# Mutations in an antibody Fv modelled against an XRE-family regulator

The target is a Micrococcaceae transcriptional regulator with an XRE-family helix-turn-helix domain; the sequence used may cover only one domain of the protein.

Target sequence: MINETAQRVAKAIKKREGATVYGVAKETGIPRTTLIRKLAGGTDFTVYELARIAIALDVDPNSLLPKEFKTEHRSAA

The binder is an antibody Fv, with each chain numbered sequentially.

Starting heavy and light chains: VH: EVKLVESGGGLVQPGGSLRLACATSGFTFSDFAMSWVRQPPGKALEWLGFIRDEDNGGTTEYSASVKGRFTISRDNSQSSLYLQMNTLRAEDSATYYCARDAAVLGNIFDYWGQGTLVTVSA VL: DIVMTQSPSSLAVSAGEKVTMNCKSSQSVFDSKEQADFLAWYQQKPGQSPKLLIYWANLRHSGVPDRFTGSGSGTDFALTISSVQAEDLAVYYCKQSLRGSTFGGGTKLEIK

Co-folded model of the target and the binder:
Amino acid sequence: MINETAQRVAKAIKKREGATVYGVAKETGIPRTTLIRKLAGGTDFTVYELARIAIALDVDPNSLLPKEFKTEHRSAA
Amino acid sequence: EVKLVESGGGLVQPGGSLRLACATSGFTFSDFAMSWVRQPPGKALEWLGFIRDEDNGGTTEYSASVKGRFTISRDNSQSSLYLQMNTLRAEDSATYYCARDAAVLGNIFDYWGQGTLVTVSA
Amino acid sequence: DIVMTQSPSSLAVSAGEKVTMNCKSSQSVFDSKEQADFLAWYQQKPGQSPKLLIYWANLRHSGVPDRFTGSGSGTDFALTISSVQAEDLAVYYCKQSLRGSTFGGGTKLEIK
């Protein structure tokens, strides 16, 4: 699986005027080095990290999730 | 897998023109800035310019060495980056690389193509 | 424009030795908004494209061995390889990205 969440978080930061990685780390409480490493494609963001990032950037949390989370749930047959 | 492949290099006479392409895959191309970098044989890397992602207007910036002669463009529907080179000179002979430009991390070039050779010679 | 000066231009060492190469910028490359030095190091092995090693002066890119360490701030930066291996034969370039991008002239590392 490609690092889609990192790409979506990076896009959200660049889209918001005045937003910086430093500022997001301060507002979310995510350690700055952790945020940078994950944005650079290290490890995936946790669900709680994405929620805090979405609040900090004033975006819909669903916009940060990979496409697999956006597929409708199927009932078991 | 992120992949960048340059093409369009070759032999061209001084004063001529050449158009390079960089085909990309494995990422959402429209979300990224892209840079061109060249390297004359046996010499240092030289950044030429970049083009911003779509959300930041797709605007360009150039190094002084090529401003006015080279034009960077992108086609987001084809996930492709272009370099139009006009008024070519012998000193433009180099391997030309495209690179993905991680602007959010301070414009680091985290993925590079294999390069395409341009030779400007009479 | 910010000028990047690397030293030495070349050096040769035996495998297992420690090496340090330097990069100096003509003006500060510190970004006050990100609170970071916009200084990166790239490795280019013979016949290959460059690869990112270090960014923001001292952060290792994913997959870069621990023997590579970036240091410095402001205008004076260094790349240290704690125990050089045969595969480290390359030219190393520093780059500032505070104002456009500018590469240094490179440091060629050879293994005796």

The site is mostly helical. In the starting complex, heavy CDR-H1 meets target Gln7 and Lys11, while CDR-H3 covers Ala10, Ile13, Lys14, Leu39 and Ala40. Light CDR-L1 lies against target Thr20, Val21, Tyr22 and Arg32, and the CDR-L2 region rests on Ile36.

All structures are computer models, and their effects on binding are predicted, not measured. Each design is built on and compared with the baseline, the best design so far.

## 1. Light G100L

Light Gly100, in CDR-L3, has no stable contact with the target. Replacing it with leucine leaves predicted binding about the same, and the starting design remains the baseline. Leu100 finds no lasting partner either, so the added hydrophobic surface probably has nothing on the target to bury itself against.

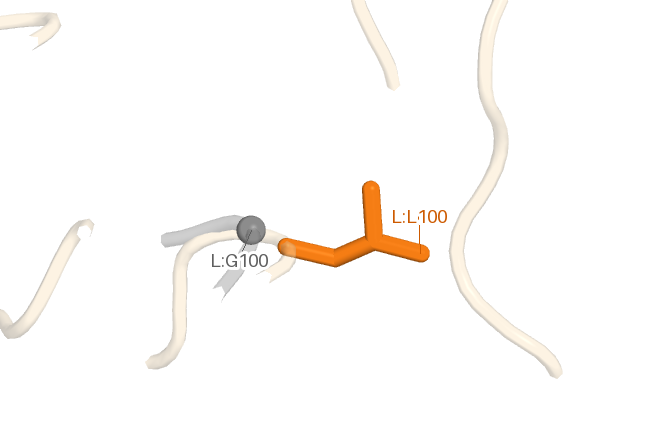
Light G100L, with no target residue near enough to draw; close-ups show the old side chain in gray, the new in orange and target residues in blue. The close-ups each come from a single predicted structure, whose polar contacts are dashed; the discussion ignores those that don't recur across predictions.

## 2. Heavy F32Y and A103V

Heavy Phe32 in CDR-H1 packs against target Gln7, while heavy Ala103 in CDR-H3 only grazes Lys14. Together the mutations give a predicted gain, and both enter the baseline.

Tyr32 stays on Gln7, and Val103 packs against Lys14. Heavy Asp31 also gains packing and a hydrogen bond from its backbone to Gln7. Valine may suit the hydrocarbon stem of lysine, but neither mutation can be credited alone.

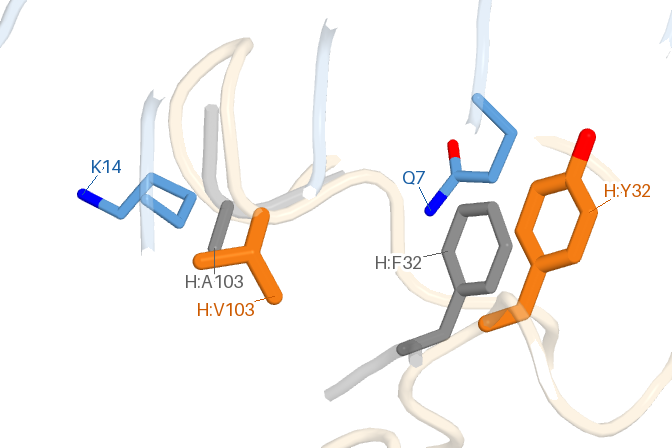
Heavy F32Y and A103V with target Gln7 and Lys14.

## 3. Heavy D31P

Heavy Asp31 in CDR-H1 packs against target Gln7 and Lys11, hydrogen-bonds to Gln7 through its backbone and forms a salt bridge with Lys11. Proline causes a large predicted loss and is discarded.

Pro31 still touches Gln7, and its backbone now bonds to Lys14, but the Lys11 contacts vanish. Heavy Val104 loses its packing on Lys14, while heavy Asp53 gains a salt bridge there. The missing charge likely matters, and proline's rigid backbone may add to the cost.

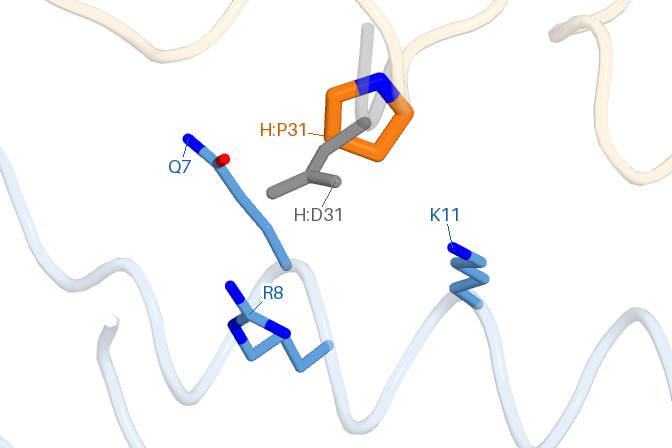
Heavy D31P with target Gln7, Arg8 and Lys11.

## 4. Light E34V

Light Glu34 in CDR-L1 packs against target Thr20 and Val21 and hydrogen-bonds to the backbone of Val21 and Tyr22; its own backbone bonds to Arg32. With valine, the predicted loss is large, and the baseline stands.

No reliable pose emerges, so new contacts cannot be assigned. A carboxylate can accept hydrogen bonds from exposed backbone amides, and valine's inability to do so may remove an anchor.

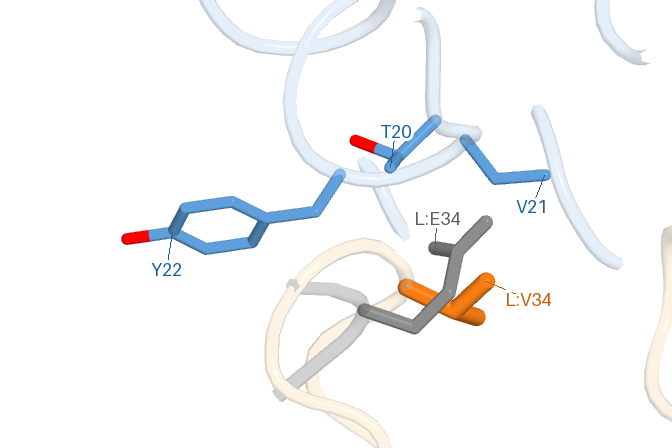
Light E34V, laid onto the baseline pose, with target Thr20, Val21 and Tyr22.

## 5. Heavy D53W and V103E

Heavy Asp53 in CDR-H2 rests against target Lys11, and heavy Val103 against Lys14. The pair makes no appreciable difference to predicted binding and is not kept.

Trp53 spans both lysines, while Glu103 packs against Lys14 without a salt bridge. Both positions may be tolerant, or the mutations may offset each other.

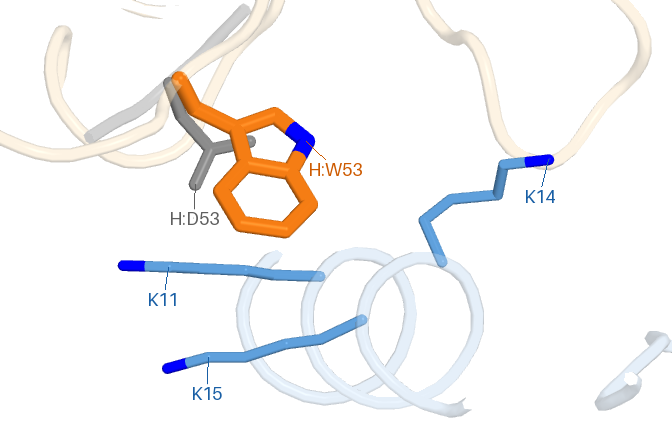
Heavy D53W with target Lys11, Lys14 and Lys15.

## 6. Light E34L

Leucine replaces light Glu34, the residue that hydrogen-bonds to the backbone of target Val21 and Tyr22. A predicted loss follows, and glutamate stays.

The Fv adopts a different pose, with Leu34 against target Ala10, Ile13, Lys14 and Val21. Leucine finds hydrophobic partners, but like valine it lacks the hydrogen-bond acceptors that appear to hold the original arrangement.

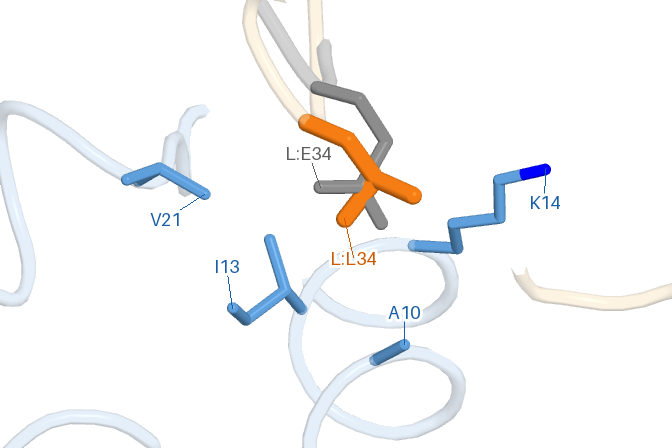
Light E34L with target Ala10, Ile13, Lys14 and Val21, with the old binder laid onto the new pose.

## 7. Heavy Y32I

Heavy Tyr32 packs against target Gln7. Isoleucine is roughly neutral in the prediction, so tyrosine remains.

Ile32 also packs against Gln7, although heavy Asp31 loses its packing and backbone hydrogen bond to that residue. Neither an aromatic ring at 32 nor those Asp31 contacts seem essential.

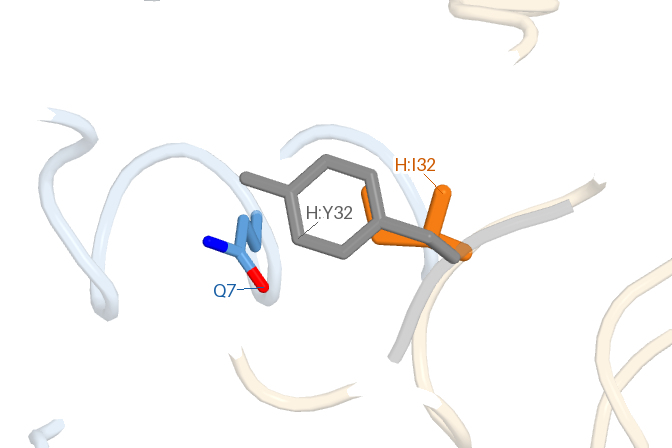
Heavy Y32I with target Gln7.

## 8. Heavy Y32H and light E34Y

These mutations replace heavy Tyr32, which lies against target Gln7, and light Glu34, which bonds to the backbone of Val21 and Tyr22. The result is a large predicted loss, and neither is adopted.

The complex cannot be placed with confidence. Losing Glu34 is the likelier cause, given the earlier designs at both positions, but a contribution from His32 cannot be excluded.

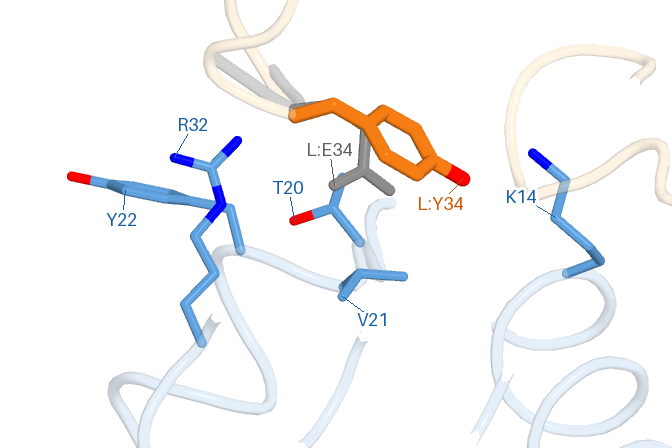
Light E34Y, laid onto the baseline pose, with target Lys14, Thr20, Val21, Tyr22 and Arg32.

## 9. Heavy D31S

Heavy Asp31, which touches target Gln7 and pairs with Lys11, becomes serine. The model predicts a loss, leaving the baseline in place.

Ser31 only brushes Lys11 and Lys14. Heavy Thr28 gains a hydrogen bond to Gln7, and heavy Asp53 a salt bridge to Lys14, but these apparently fail to compensate. A small polar group seems a poor substitute for the charge.

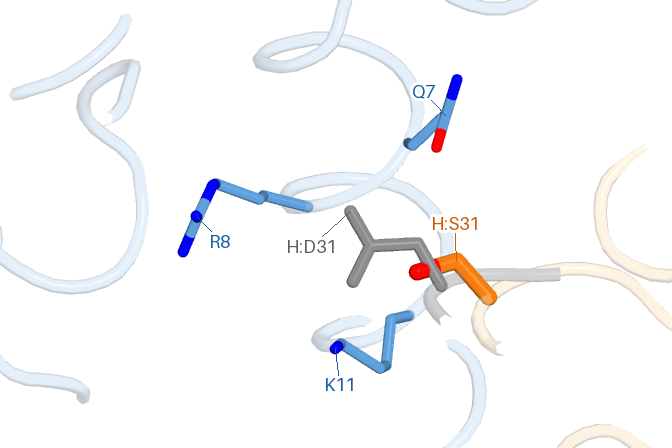
Heavy D31S with target Gln7, Arg8 and Lys11.

## 10. Heavy V104Y

Heavy Val104 in CDR-H3 nestles against target Ala10, Ile13 and Lys14. Tyrosine brings a large predicted loss and is set aside.

Tyr104 keeps Ala10 and Lys14 but loses Ile13. Heavy Val103 leaves Lys14 and heavy Asp31 leaves Gln7, although heavy Asp53 gains a salt bridge to Lys14. The ring is probably too bulky for this recess and displaces its neighbours.

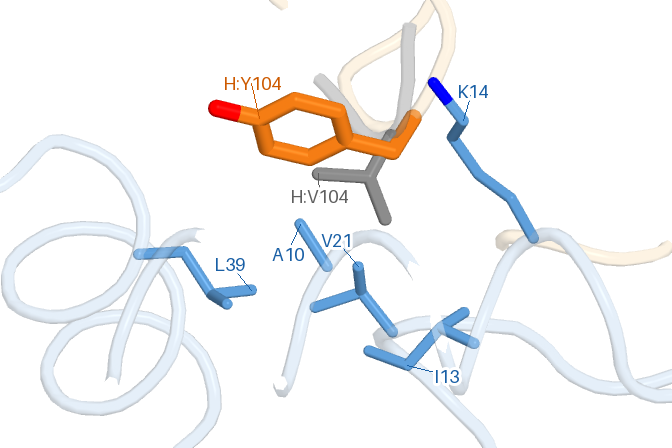
Heavy V104Y with target Ala10, Ile13, Lys14, Val21 and Leu39.

## 11. Heavy D31V

Valine replaces heavy Asp31, the salt-bridge partner of target Lys11 and a neighbour of Gln7. This gives a predicted loss, so aspartate is retained.

Val31 preserves the packing on both residues and the backbone hydrogen bond to Gln7. Only the salt bridge disappears, making this the clearest evidence that the charge itself contributes.

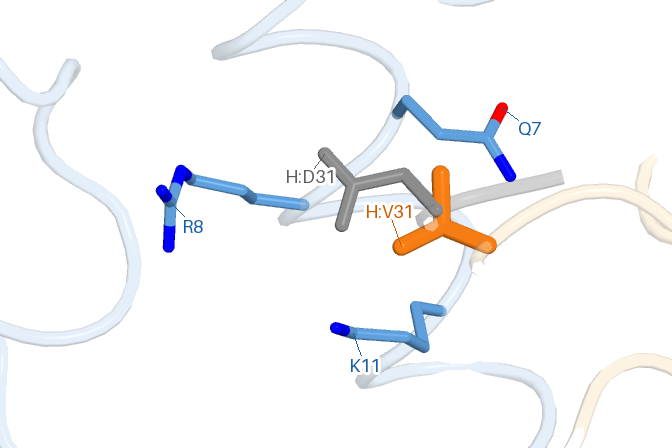
Heavy D31V with target Gln7, Arg8 and Lys11.

## 12. Heavy A102Y

Heavy Ala102 in CDR-H3 makes no persistent target contact. Tyrosine yields a predicted gain and joins the baseline.

Tyr102 packs against target Ala10 and Leu39 and hydrogen-bonds to the Leu39 backbone. The ring likely fills unused space while its hydroxyl reaches a polar partner. Elsewhere, heavy Asp31 leaves Gln7 and bonds through its backbone to Lys14, heavy Asp53 forms a salt bridge with Lys14, and heavy Asp55 packs against Lys15.

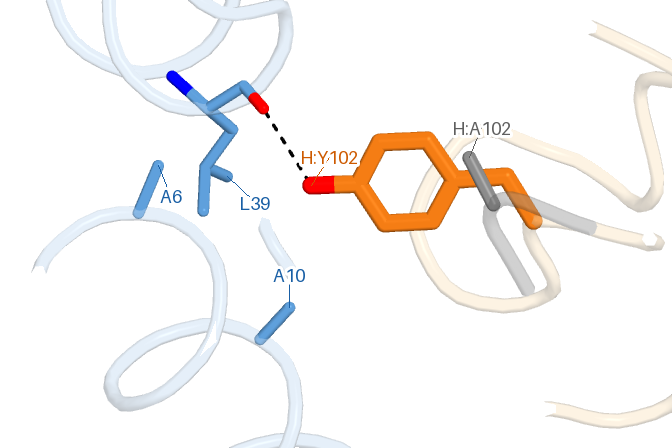
Heavy A102Y with target Ala6, Ala10 and Leu39.

## 13. Heavy D101M

Heavy Asp101, also in CDR-H3, has no regular partner on the target. A predicted gain accompanies the change to methionine, which is carried forward.

Met101 has no stable target contact either. Heavy Asp53 gains packing on Lys14, while heavy Tyr32 loses its packing on Gln7. These shifts do not clearly explain the gain; an indirect effect on the loop is possible.

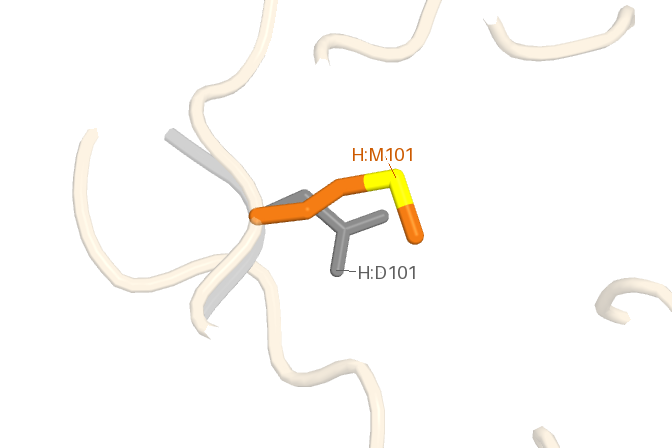
Heavy D101M, with no target residue near enough to draw.

## 14. Heavy Y32R

Heavy Tyr32 now only skims target Gln7 and Lys14. With arginine, predicted binding is essentially unchanged, and the baseline keeps tyrosine.

Arg32 hydrogen-bonds to Gln7. Such a bond may add little when water can satisfy both partners, and the position again appears permissive.

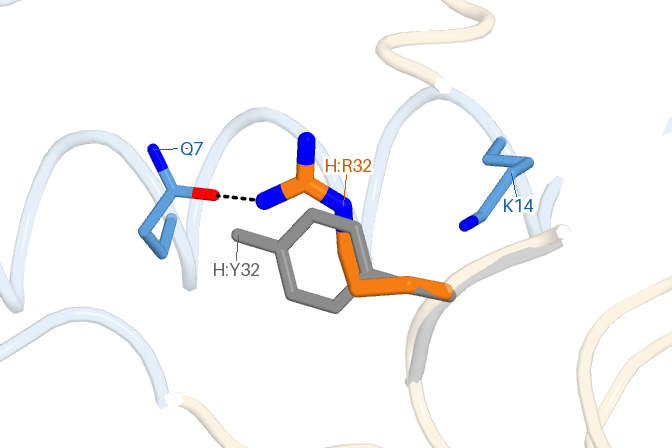
Heavy Y32R with target Gln7 and Lys14.

## 15. Heavy Y102R

Heavy Tyr102 packs against target Ala10 and Leu39 and bonds to the Leu39 backbone. Arginine leads to a predicted loss and is dropped.

Arg102 keeps that hydrogen bond but packs against target Ile2 instead. Heavy Leu105 loses its packing on Leu39, heavy Asp53 on Lys14 and heavy Asp55 on Lys15, while heavy Tyr32 gains packing and a hydrogen bond with Gln7. The ring's fit therefore seems to matter beyond the hydrogen bond.

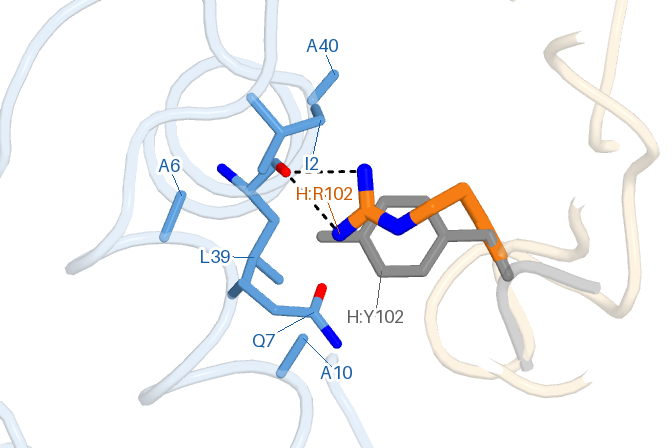
Heavy Y102R with target Ile2, Ala6, Gln7, Ala10, Leu39 and Ala40.

## 16. Heavy D53S

Heavy Asp53 packs against target Lys14 and forms a salt bridge with it. Serine produces no clear predicted gain or loss, and the baseline holds.

Ser53 scarcely reaches Lys14, and heavy Asp55 leaves Lys15. Heavy Asn56, however, now packs against Lys14 and hydrogen-bonds to its backbone, which may compensate. This salt bridge looks more dispensable than that of heavy Asp31.

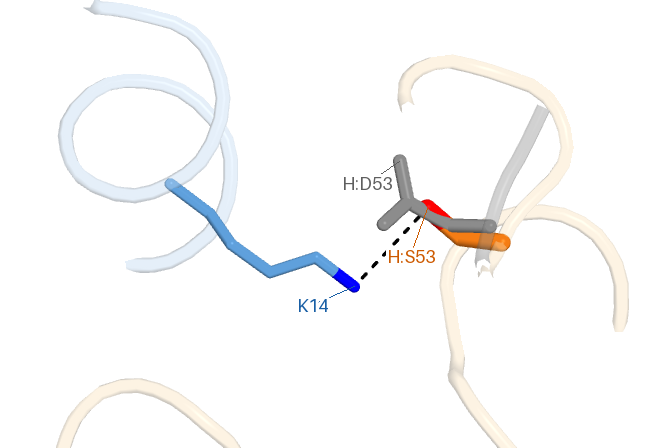
Heavy D53S with target Lys14.

## 17. Heavy A33E and N56G

Heavy Ala33 in CDR-H1 and heavy Asn56 in CDR-H2 each make glancing contact with target Lys14. The double mutant is predicted to bind about as well as the baseline and is not retained.

Glu33 forms a salt bridge with Lys14, Gly56 has no lasting contact, and heavy Asp53 loses its packing on Lys14. Another acid may add little to an already paired lysine, though the mutations could also cancel.

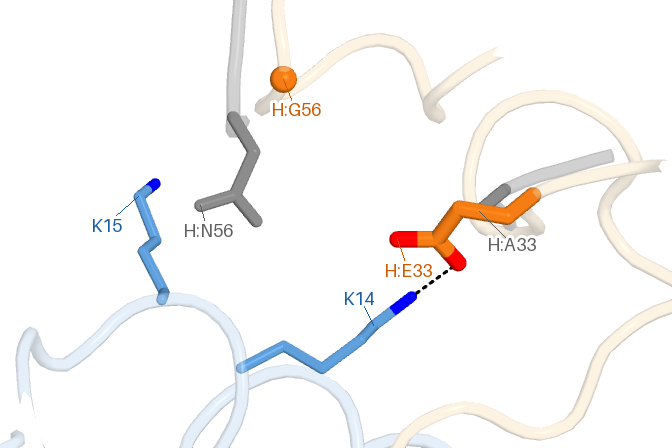
Heavy A33E and N56G with target Lys14 and Lys15.

## 18. Heavy N56D

Heavy Asn56, lightly touching target Lys14, becomes aspartate. The prediction hardly moves, and asparagine stays.

Asp56 remains at the fringe of Lys14 without forming a salt bridge, and heavy Asp55 loses its packing on Lys15. Merely adding negative charge near these lysines appears insufficient.

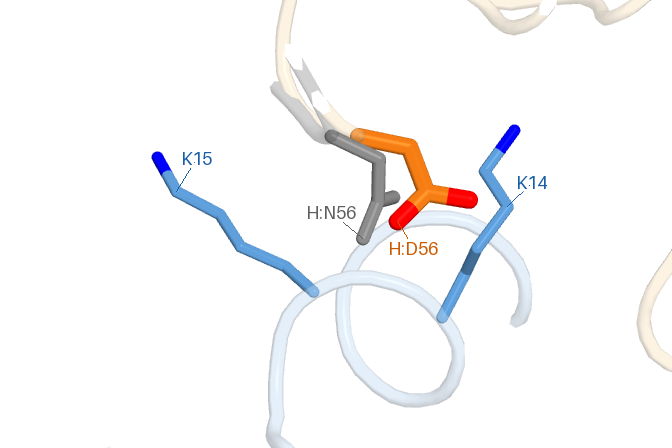
Heavy N56D with target Lys14 and Lys15.

## The best design and what the target favors

Design 13 is the best overall, carrying heavy F32Y, D101M, A102Y and A103V with an unchanged light chain. It shows a large predicted gain over the start, and its interface is modelled with confidence.

Final heavy and light chains: VH: EVKLVESGGGLVQPGGSLRLACATSGFTFSDYAMSWVRQPPGKALEWLGFIRDEDNGGTTEYSASVKGRFTISRDNSQSSLYLQMNTLRAEDSATYYCARMYVVLGNIFDYWGQGTLVTVSA VL: DIVMTQSPSSLAVSAGEKVTMNCKSSQSVFDSKEQADFLAWYQQKPGQSPKLLIYWANLRHSGVPDRFTGSGSGTDFALTISSVQAEDLAVYYCKQSLRGSTFGGGTKLEIK

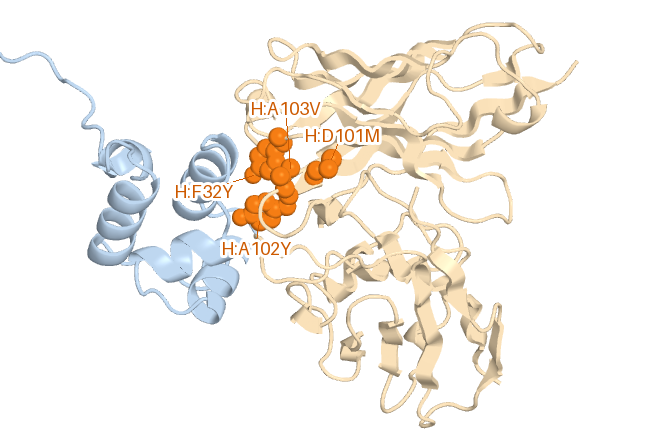
The whole final complex, with the target pale blue, the binder pale orange and side chains that differ from the start as orange spheres.

The predictions favor a hydrophobic CDR-H3 held between acidic anchors. Heavy Asp31 supplies a salt bridge to target Lys11, and light Glu34 accepts hydrogen bonds from the backbone of Val21 and Tyr22. Between them, heavy 104 suits a compact valine against target Ala10, Ile13 and Lys14, while heavy 102 suits a tyrosine that covers Ala10 and Leu39 and bonds to the Leu39 backbone.

Heavy Met101 is favored for unclear reasons, and heavy Val103 gains only as part of a pair. Heavy Leu105 on target Leu39 and Ala40, light Gln35 on Tyr22, and light Tyr55, Trp56 and Leu59 on Ile36 also support the interface, though none is tested by mutation.

Heavy 32, 53 and 56 appear tolerant, and extra acids around target Lys14 bring no evident benefit. The predictions argue chiefly against removing either acidic anchor, putting a bulky ring at heavy 104, or exchanging the ring at heavy 102 for a flexible, charged side chain.